Engineer: The target is a Sel1 repeat family protein from Pseudomonadota, and the binder is a nanobody.

Target sequence: MVDTDALFRIGDAAEEAGDFGLALRSFERGAALGSPECLTRLAYLYDVGVGVEVDKDLAMALYQRAWRRNGSVVAAQNIAILYHEVGRYREMFRWYQRAARNGDGSAQLDLAKCYLDGLGVRKDIQLAVRALAIAEGSIYITEYERDEALALVEMLKPRLI

Starting nanobody: QVQLVESGGGLVQAGGSLRLSCAASGSNFIFSYMGWYRQAPGKQREVVATSSINFTKYYADSVKGRFTISRDNDKNTVDLQMNNLKPEDTADYYCRAGPKRDKRHRPSYWGQGTQVTVSS

Co-folded model of the target and the binder:
Amino acid sequence: MVDTDALFRIGDAAEEAGDFGLALRSFERGAALGSPECLTRLAYLYDVGVGVEVDKDLAMALYQRAWRRNGSVVAAQNIAILYHEVGRYREMFRWYQRAARNGDGSAQLDLAKCYLDGLGVRKDIQLAVRALAIAEGSIYITEYERDEALALVEMLKPRLI
Amino acid sequence: QVQLVESGGGLVQAGGSLRLSCAASGSNFIFSYMGWYRQAPGKQREVVATSSINFTKYYADSVKGRFTISRDNDKNTVDLQMNNLKPEDTADYYCRAGPKRDKRHRPSYWGQGTQVTVSS
């Protein structure tokens, strides 16, 4: 009996324990069965070269499969990073937008940085502040990302008209 | 158990340079976030520079153009090159790192800090 949730849990625990062979095999089996969670974790192993040599093309394909399955914000976020790595900033910005539309507060912080630096989009301090407010209020954001959003709001306050 | 160890602090003349380094140990994963914070006496801790996998870099306005953050994901290290140092850069400097965000709560980590003193 093959349970993709069980394969994900086995792979996740193996990765934390440093058993990258077991992690890879477990995520591969779950990905072959269409698990979006296993697809994103397998993509990550190829993206950063954990237990395998780096393969950015395979990572991109796996992230896109996960996105097509359930609109994974993790997949969308990592696709944006892959576009950033090759200087395709317009595509990066669009993928952060997709993650943000699916409720990703971390993506709102990333959008704010894009607006502040004019990266993939025209500079716009007001849109940056709006994105930071959404990020700050999001339950789907890490503590260090919320801290950074707060710091950016404080820095930008004197520049608002 | 994850430990962050800073190095490279010290006493330097205004206009001088220092390079801070932070190395992580006790983890088998690559941090999605690494950054530098500082705290001057009697002041709140403030973010100085960050580098995340999701976005390249952020710098506080007070250090833009003078400080450069860089990271090495293979070694789980993050460095802060500080040029044209000013007395107002005097502070304890702290490294911070966090894992890739997921649906489970995961802690962020702080280093013990390294003192930077810039004499006038």

What is the site like?

Analyst: It is mostly helical, mixing charged and nonpolar side chains. Binder Tyr33 and Arg96 rest against target Tyr144, while CDR2 reaches target Ile81, Leu119, Leu152 and Met155. Numbering is sequential along each chain, with no antibody scheme. All structures and binding effects here are computed, not measured.

Engineer: What does Asn28→Gln in CDR1 do?

Analyst: It is predicted to impair binding. Asn28 only grazes target Glu16, Ala17, Gly18 and Phe20, and the candidate cannot be placed reliably. Such light contacts don't explain the loss.

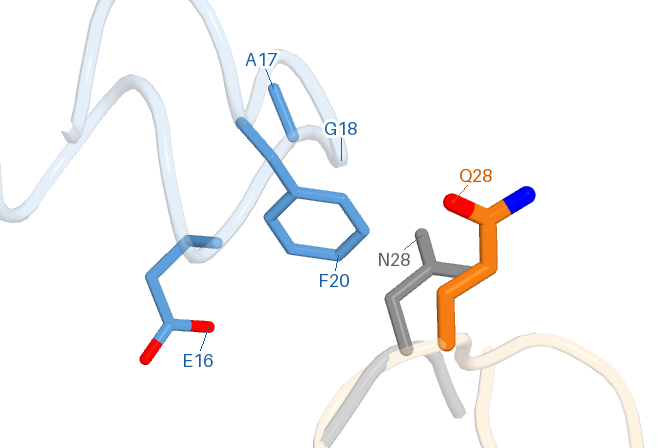
Asn28→Gln, with the old side chain gray, the new one orange, and target Glu16, Ala17, Gly18 and Phe20 blue. The close-ups each come from a single predicted structure, whose polar contacts are dashed; the text goes by what most predictions agree on, which may be fewer bonds.

Engineer: And Tyr58→Asn in CDR2?

Analyst: Predicted binding is weaker. The tyrosine lies against target Leu152 and Met155. The candidate's pose is uncertain, but a small polar amide probably covers that nonpolar patch poorly.

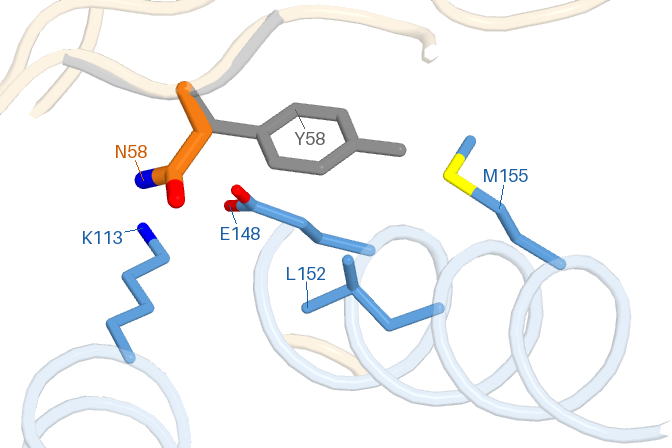
Tyr58→Asn overlaid on the parent's pose, near target Leu152 and Met155.

Engineer: What about Tyr58→Phe?

Analyst: This is predicted to improve binding, and it becomes the parent sequence. Phe58 keeps target Leu152 and Met155 and adds Glu148 and Ala151, although binder Ser32 loses its hydrogen bond to target Tyr144. Without the hydroxyl, the ring may settle better on this largely hydrophobic surface.

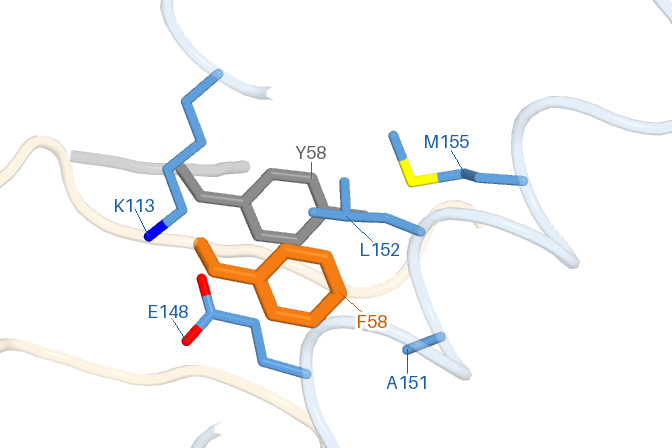
Tyr58→Phe with target Glu148, Ala151, Leu152 and Met155.

Engineer: How does Ser108→Asp in CDR3 fare?

Analyst: The candidate is expected to be a weaker binder. Ser108 touches target Tyr144, while the aspartate's placement is unresolved. In this parent, nearby target Glu143 may repel the added negative charge.

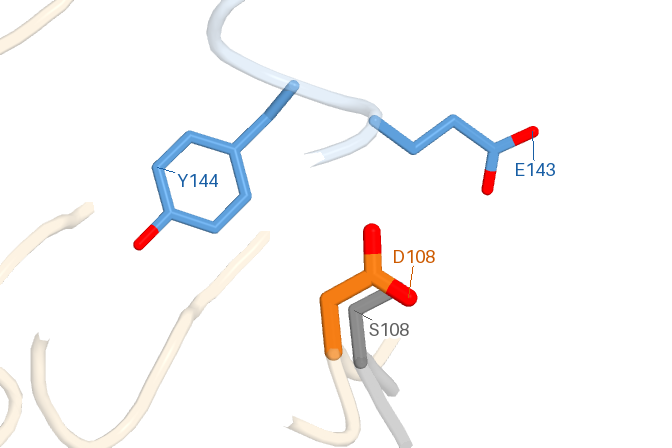
Ser108→Asp beside target Glu143 and Tyr144.

Engineer: And Phe55→Leu in CDR2?

Analyst: That replacement is predicted to impair binding. Phe55 sits against target Tyr96 and Asp110, and no dependable pose emerges with leucine. Leucine is hydrophobic too, so the ring's size or flatness may matter.

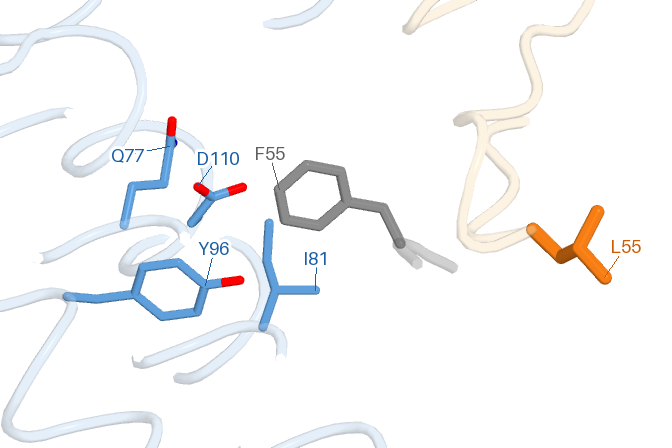
Phe55→Leu overlaid on the parent's pose, near target Tyr96 and Asp110.

Engineer: What happens with Tyr33→Phe in CDR1?

Analyst: Predicted binding is weaker. Either ring contacts target Tyr144, and binder Ser32 even regains its hydrogen bond to that residue. The hydroxyl seems useful here, though the contacts don't show why.

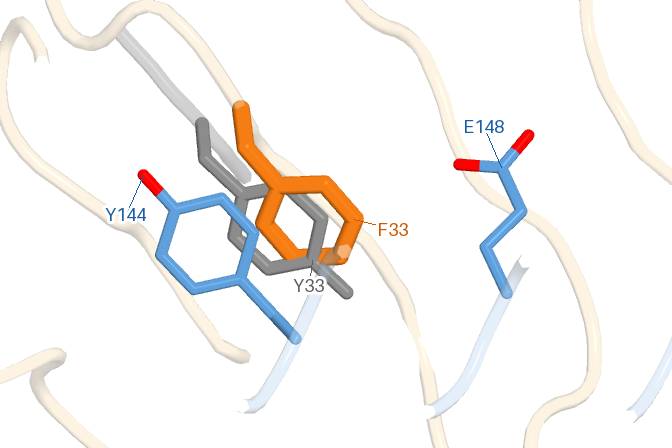
Tyr33→Phe with target Tyr144 and Glu148.

Engineer: Suppose Asn28→Thr, Phe58→Lys and, in CDR3, Arg104→Leu come together?

Analyst: Predicted binding is much weaker. In the parent, Asn28 meets target Gly18, Phe58 covers its hydrophobic patch, and Arg104 skims target Tyr140. The candidate has no reliable pose. Putting a charge on that patch is a plausible cause, but the replacements cannot be separated.

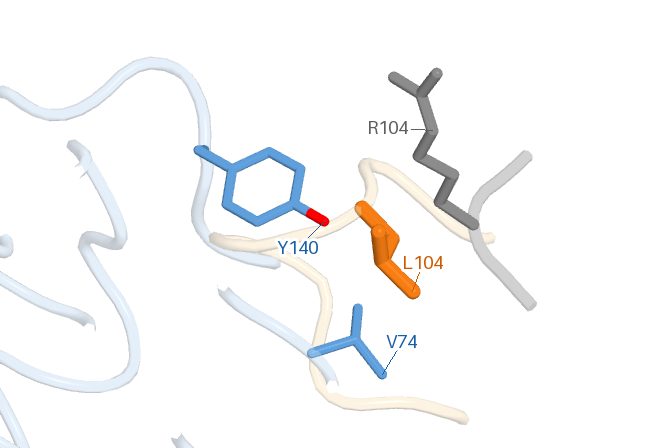
Arg104→Leu overlaid on the parent's pose, near target Val74 and Tyr140.

Engineer: What about Phe58→His with Lys100→Asn and Arg106→His in CDR3?

Analyst: This candidate is expected to be a far weaker binder. It alters the ring on the hydrophobic patch, the lysine touching target Tyr44, and the arginine that forms salt bridges with target Asp12 and Glu16 despite lying near target Arg41. Its own contacts are uncertain, so lost packing and lost charge pairing could both contribute.

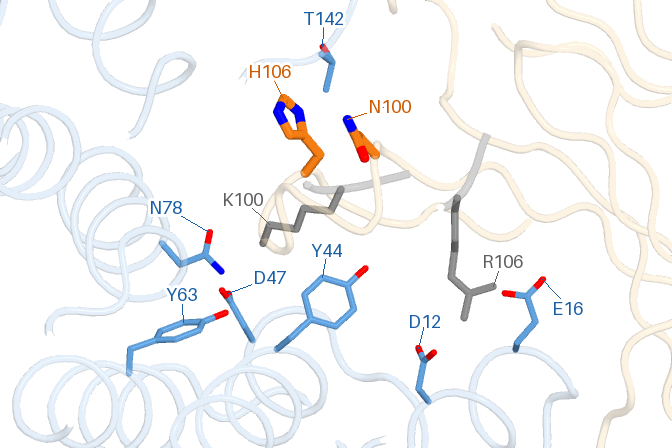
Lys100→Asn and Arg106→His with target Asp12, Glu16 and Tyr44.

Engineer: And Pro99→Asn, Lys103→Arg and Ser108→Asp, all in CDR3?

Analyst: Together they are predicted to improve binding greatly, and all three enter the parent sequence. The pose shifts. Pro99's backbone hydrogen bond to target Tyr144 gives way to a hydrogen bond from Asn99 to target Tyr44. Lys103 only brushes target Arg41, whereas Arg103 forms a salt bridge with target Asp104 and leans on target Tyr140. Asp108 keeps the contact with target Tyr144 but sits near the like charge of target Glu143.

Binder Arg101 also gains a salt bridge to target Asp47 and a hydrogen bond to target Asn78, while binder Arg106 loses its bridge to target Glu16. Ser108→Asp alone is predicted to impair binding, so the new polar contacts may outweigh its cost, or the shift may ease it. No single replacement can take the credit.

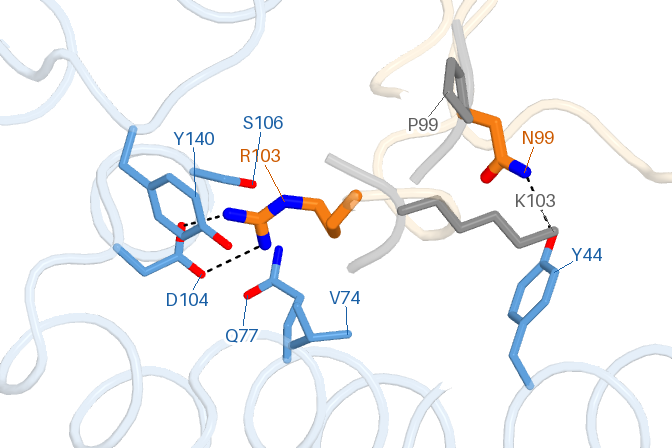
Lys103→Arg and Pro99→Asn, with the old binder overlaid on the new pose, near target Tyr44, Asp104 and Tyr140.

Engineer: From that parent, what does Tyr33→Ser do?

Analyst: It is predicted to impair binding severely. Serine still touches target Tyr144, but presumably offers much less surface. Given the phenylalanine result, neither a ring nor a hydroxyl alone seems to match tyrosine.

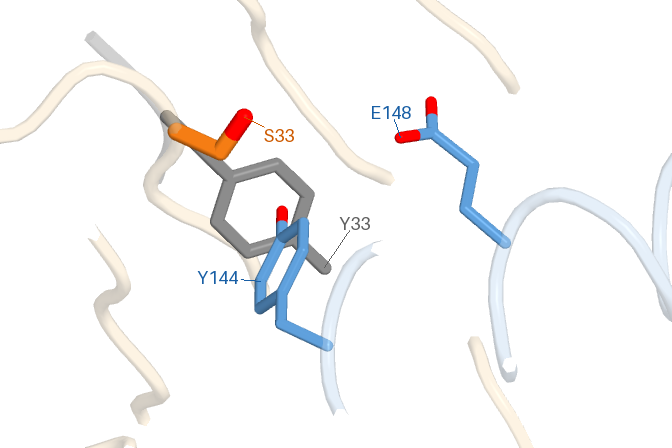
Tyr33→Ser with target Tyr144 and Glu148.

Engineer: How about Asn99→Leu?

Analyst: Predicted binding is far weaker. The hydrogen bond to target Tyr44 disappears, and leucine only grazes target Tyr44, Thr142 and Tyr144. The pose moves, bringing binder Phe58 against target Glu148 but breaking the links from binder Ser52, Thr56 and Arg101 to target Lys113, Asp117 and Asp47, respectively. Asn99 may therefore help hold the wider arrangement in place.

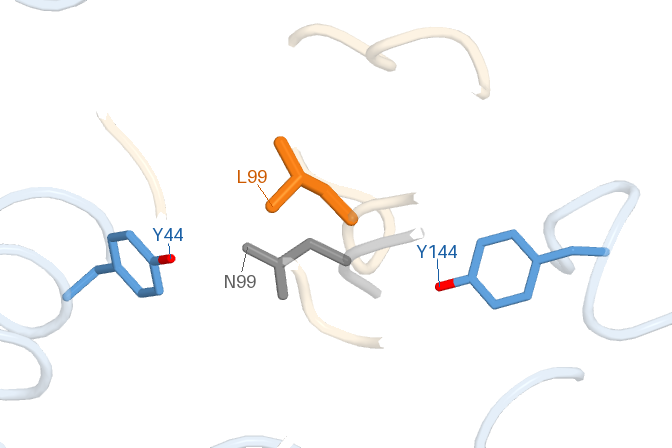
Asn99→Leu with target Tyr44 and Tyr144.

Engineer: And Lys100→Tyr?

Analyst: The candidate is expected to be a much weaker binder. In this parent, Lys100 forms a salt bridge with target Asp110 and lies along target Glu145. Tyrosine's position is uncertain, but a bulky neutral ring probably suits these acidic neighbours poorly.

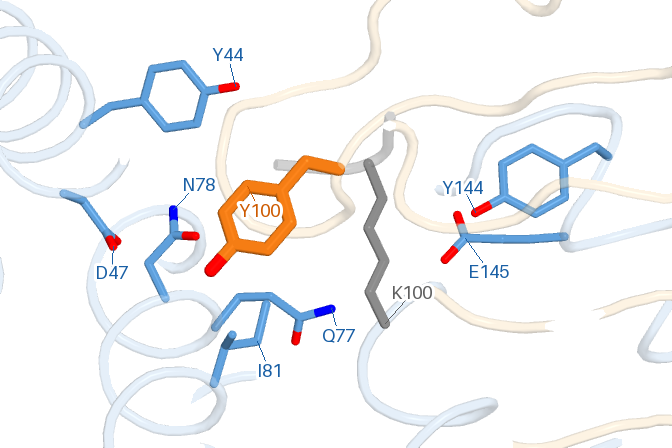
Lys100→Tyr overlaid on the parent's pose, near target Tyr44, Tyr144 and Glu145.

Engineer: What comes of Asn54→Ile in CDR2?

Analyst: Predicted binding is stronger, so Ile54 joins the parent sequence. Asn54 touches and hydrogen-bonds to target His84, and isoleucine keeps only the packing. Binder Ser52 also loses its hydrogen bond to target Lys113, and binder Arg104 its salt bridge to target Asp12. A nonpolar side chain may fit better against the histidine ring, but the contacts alone don't explain the gain.

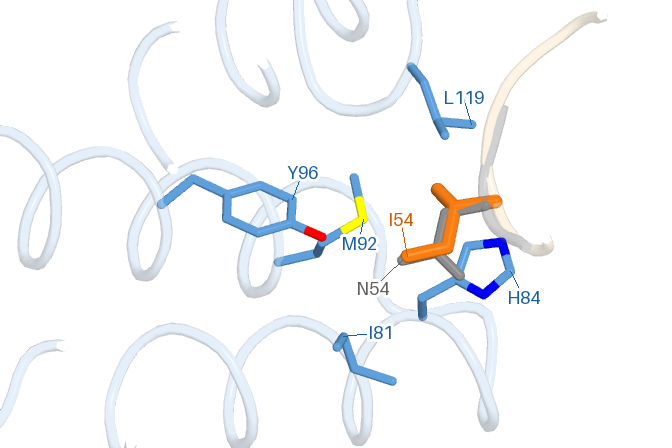
Asn54→Ile with target Ile81, His84, Met92, Tyr96 and Leu119.

Engineer: What about Asp102→Leu in CDR3?

Analyst: Predicted binding is about unchanged, and the parent sequence keeps Asp102. Leucine gives up the salt bridge to target Arg41 but still touches it and reaches target Tyr44. Binder Asn28 and Arg103 gain contacts with target Phe20 and Val74, respectively, while binder Asp108 nears the like charge of target Glu143. The added packing may roughly offset the electrostatic cost.

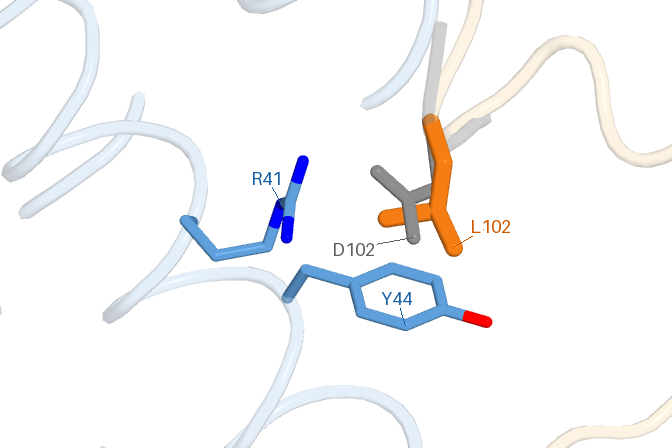
Asp102→Leu with target Arg41 and Tyr44.

Engineer: And Tyr33→Lys?

Analyst: This is predicted to impair binding greatly. Lysine retains contact with target Tyr144 and forms a salt bridge with target Glu145, but lies near positively charged target Lys113. Binder Met34, Gly35 and Thr50 gain contacts with target Tyr144, while binder Lys100 loses its backbone hydrogen bond there. Repulsion may contribute, though the serine result suggests that losing the ring is costly in itself.

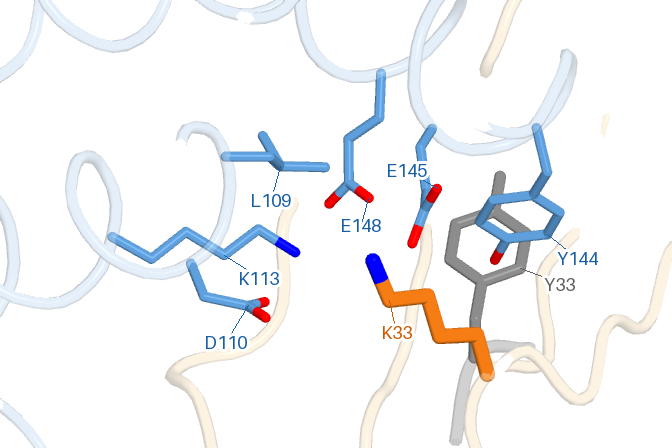
Tyr33→Lys with target Lys113, Tyr144 and Glu145.

Engineer: Which design comes out best overall?

Analyst: The one carrying Asn54→Ile, Tyr58→Phe, Pro99→Asn, Lys103→Arg and Ser108→Asp. It is expected to be a far stronger binder than the starting nanobody, and its interface is modelled with confidence.

Its sequence: QVQLVESGGGLVQAGGSLRLSCAASGSNFIFSYMGWYRQAPGKQREVVATSSIIFTKFYADSVKGRFTISRDNDKNTVDLQMNNLKPEDTADYYCRAGNKRDRRHRPDYWGQGTQVTVSS

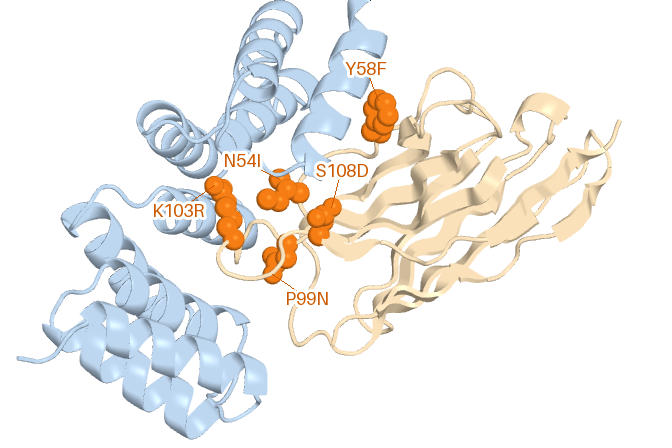
The whole final complex, with the target pale blue, the binder pale orange and side chains that differ from the start as orange spheres.

Engineer: So what does this target want from a binder?

Analyst: The predictions favor hydrophobic side chains in CDR2: Ile54 against target His84, aromatic Phe55 among target Tyr96, Cys114 and Leu119, and Phe58 on target Ala151, Leu152 and Met155. In CDR1, they favor tyrosine at position 33, against target Tyr144.

In CDR3, they favor polar and positive side chains. Binder Asn99 hydrogen-bonds to target Tyr44, and binder Lys100 pairs with target Asp110 and Glu145. Binder Arg96, Arg101 and Arg103 meet target Asp147, Asp47 and Asp104, respectively, though no candidate isolates their contributions. Binder position 102 accepts either aspartate or leucine.

The predictions argue against removing the binder's rings at 33 and 55, putting polar or charged residues at 58, and trading Asn99 or Lys100 for more hydrophobic side chains that cannot keep their polar partners.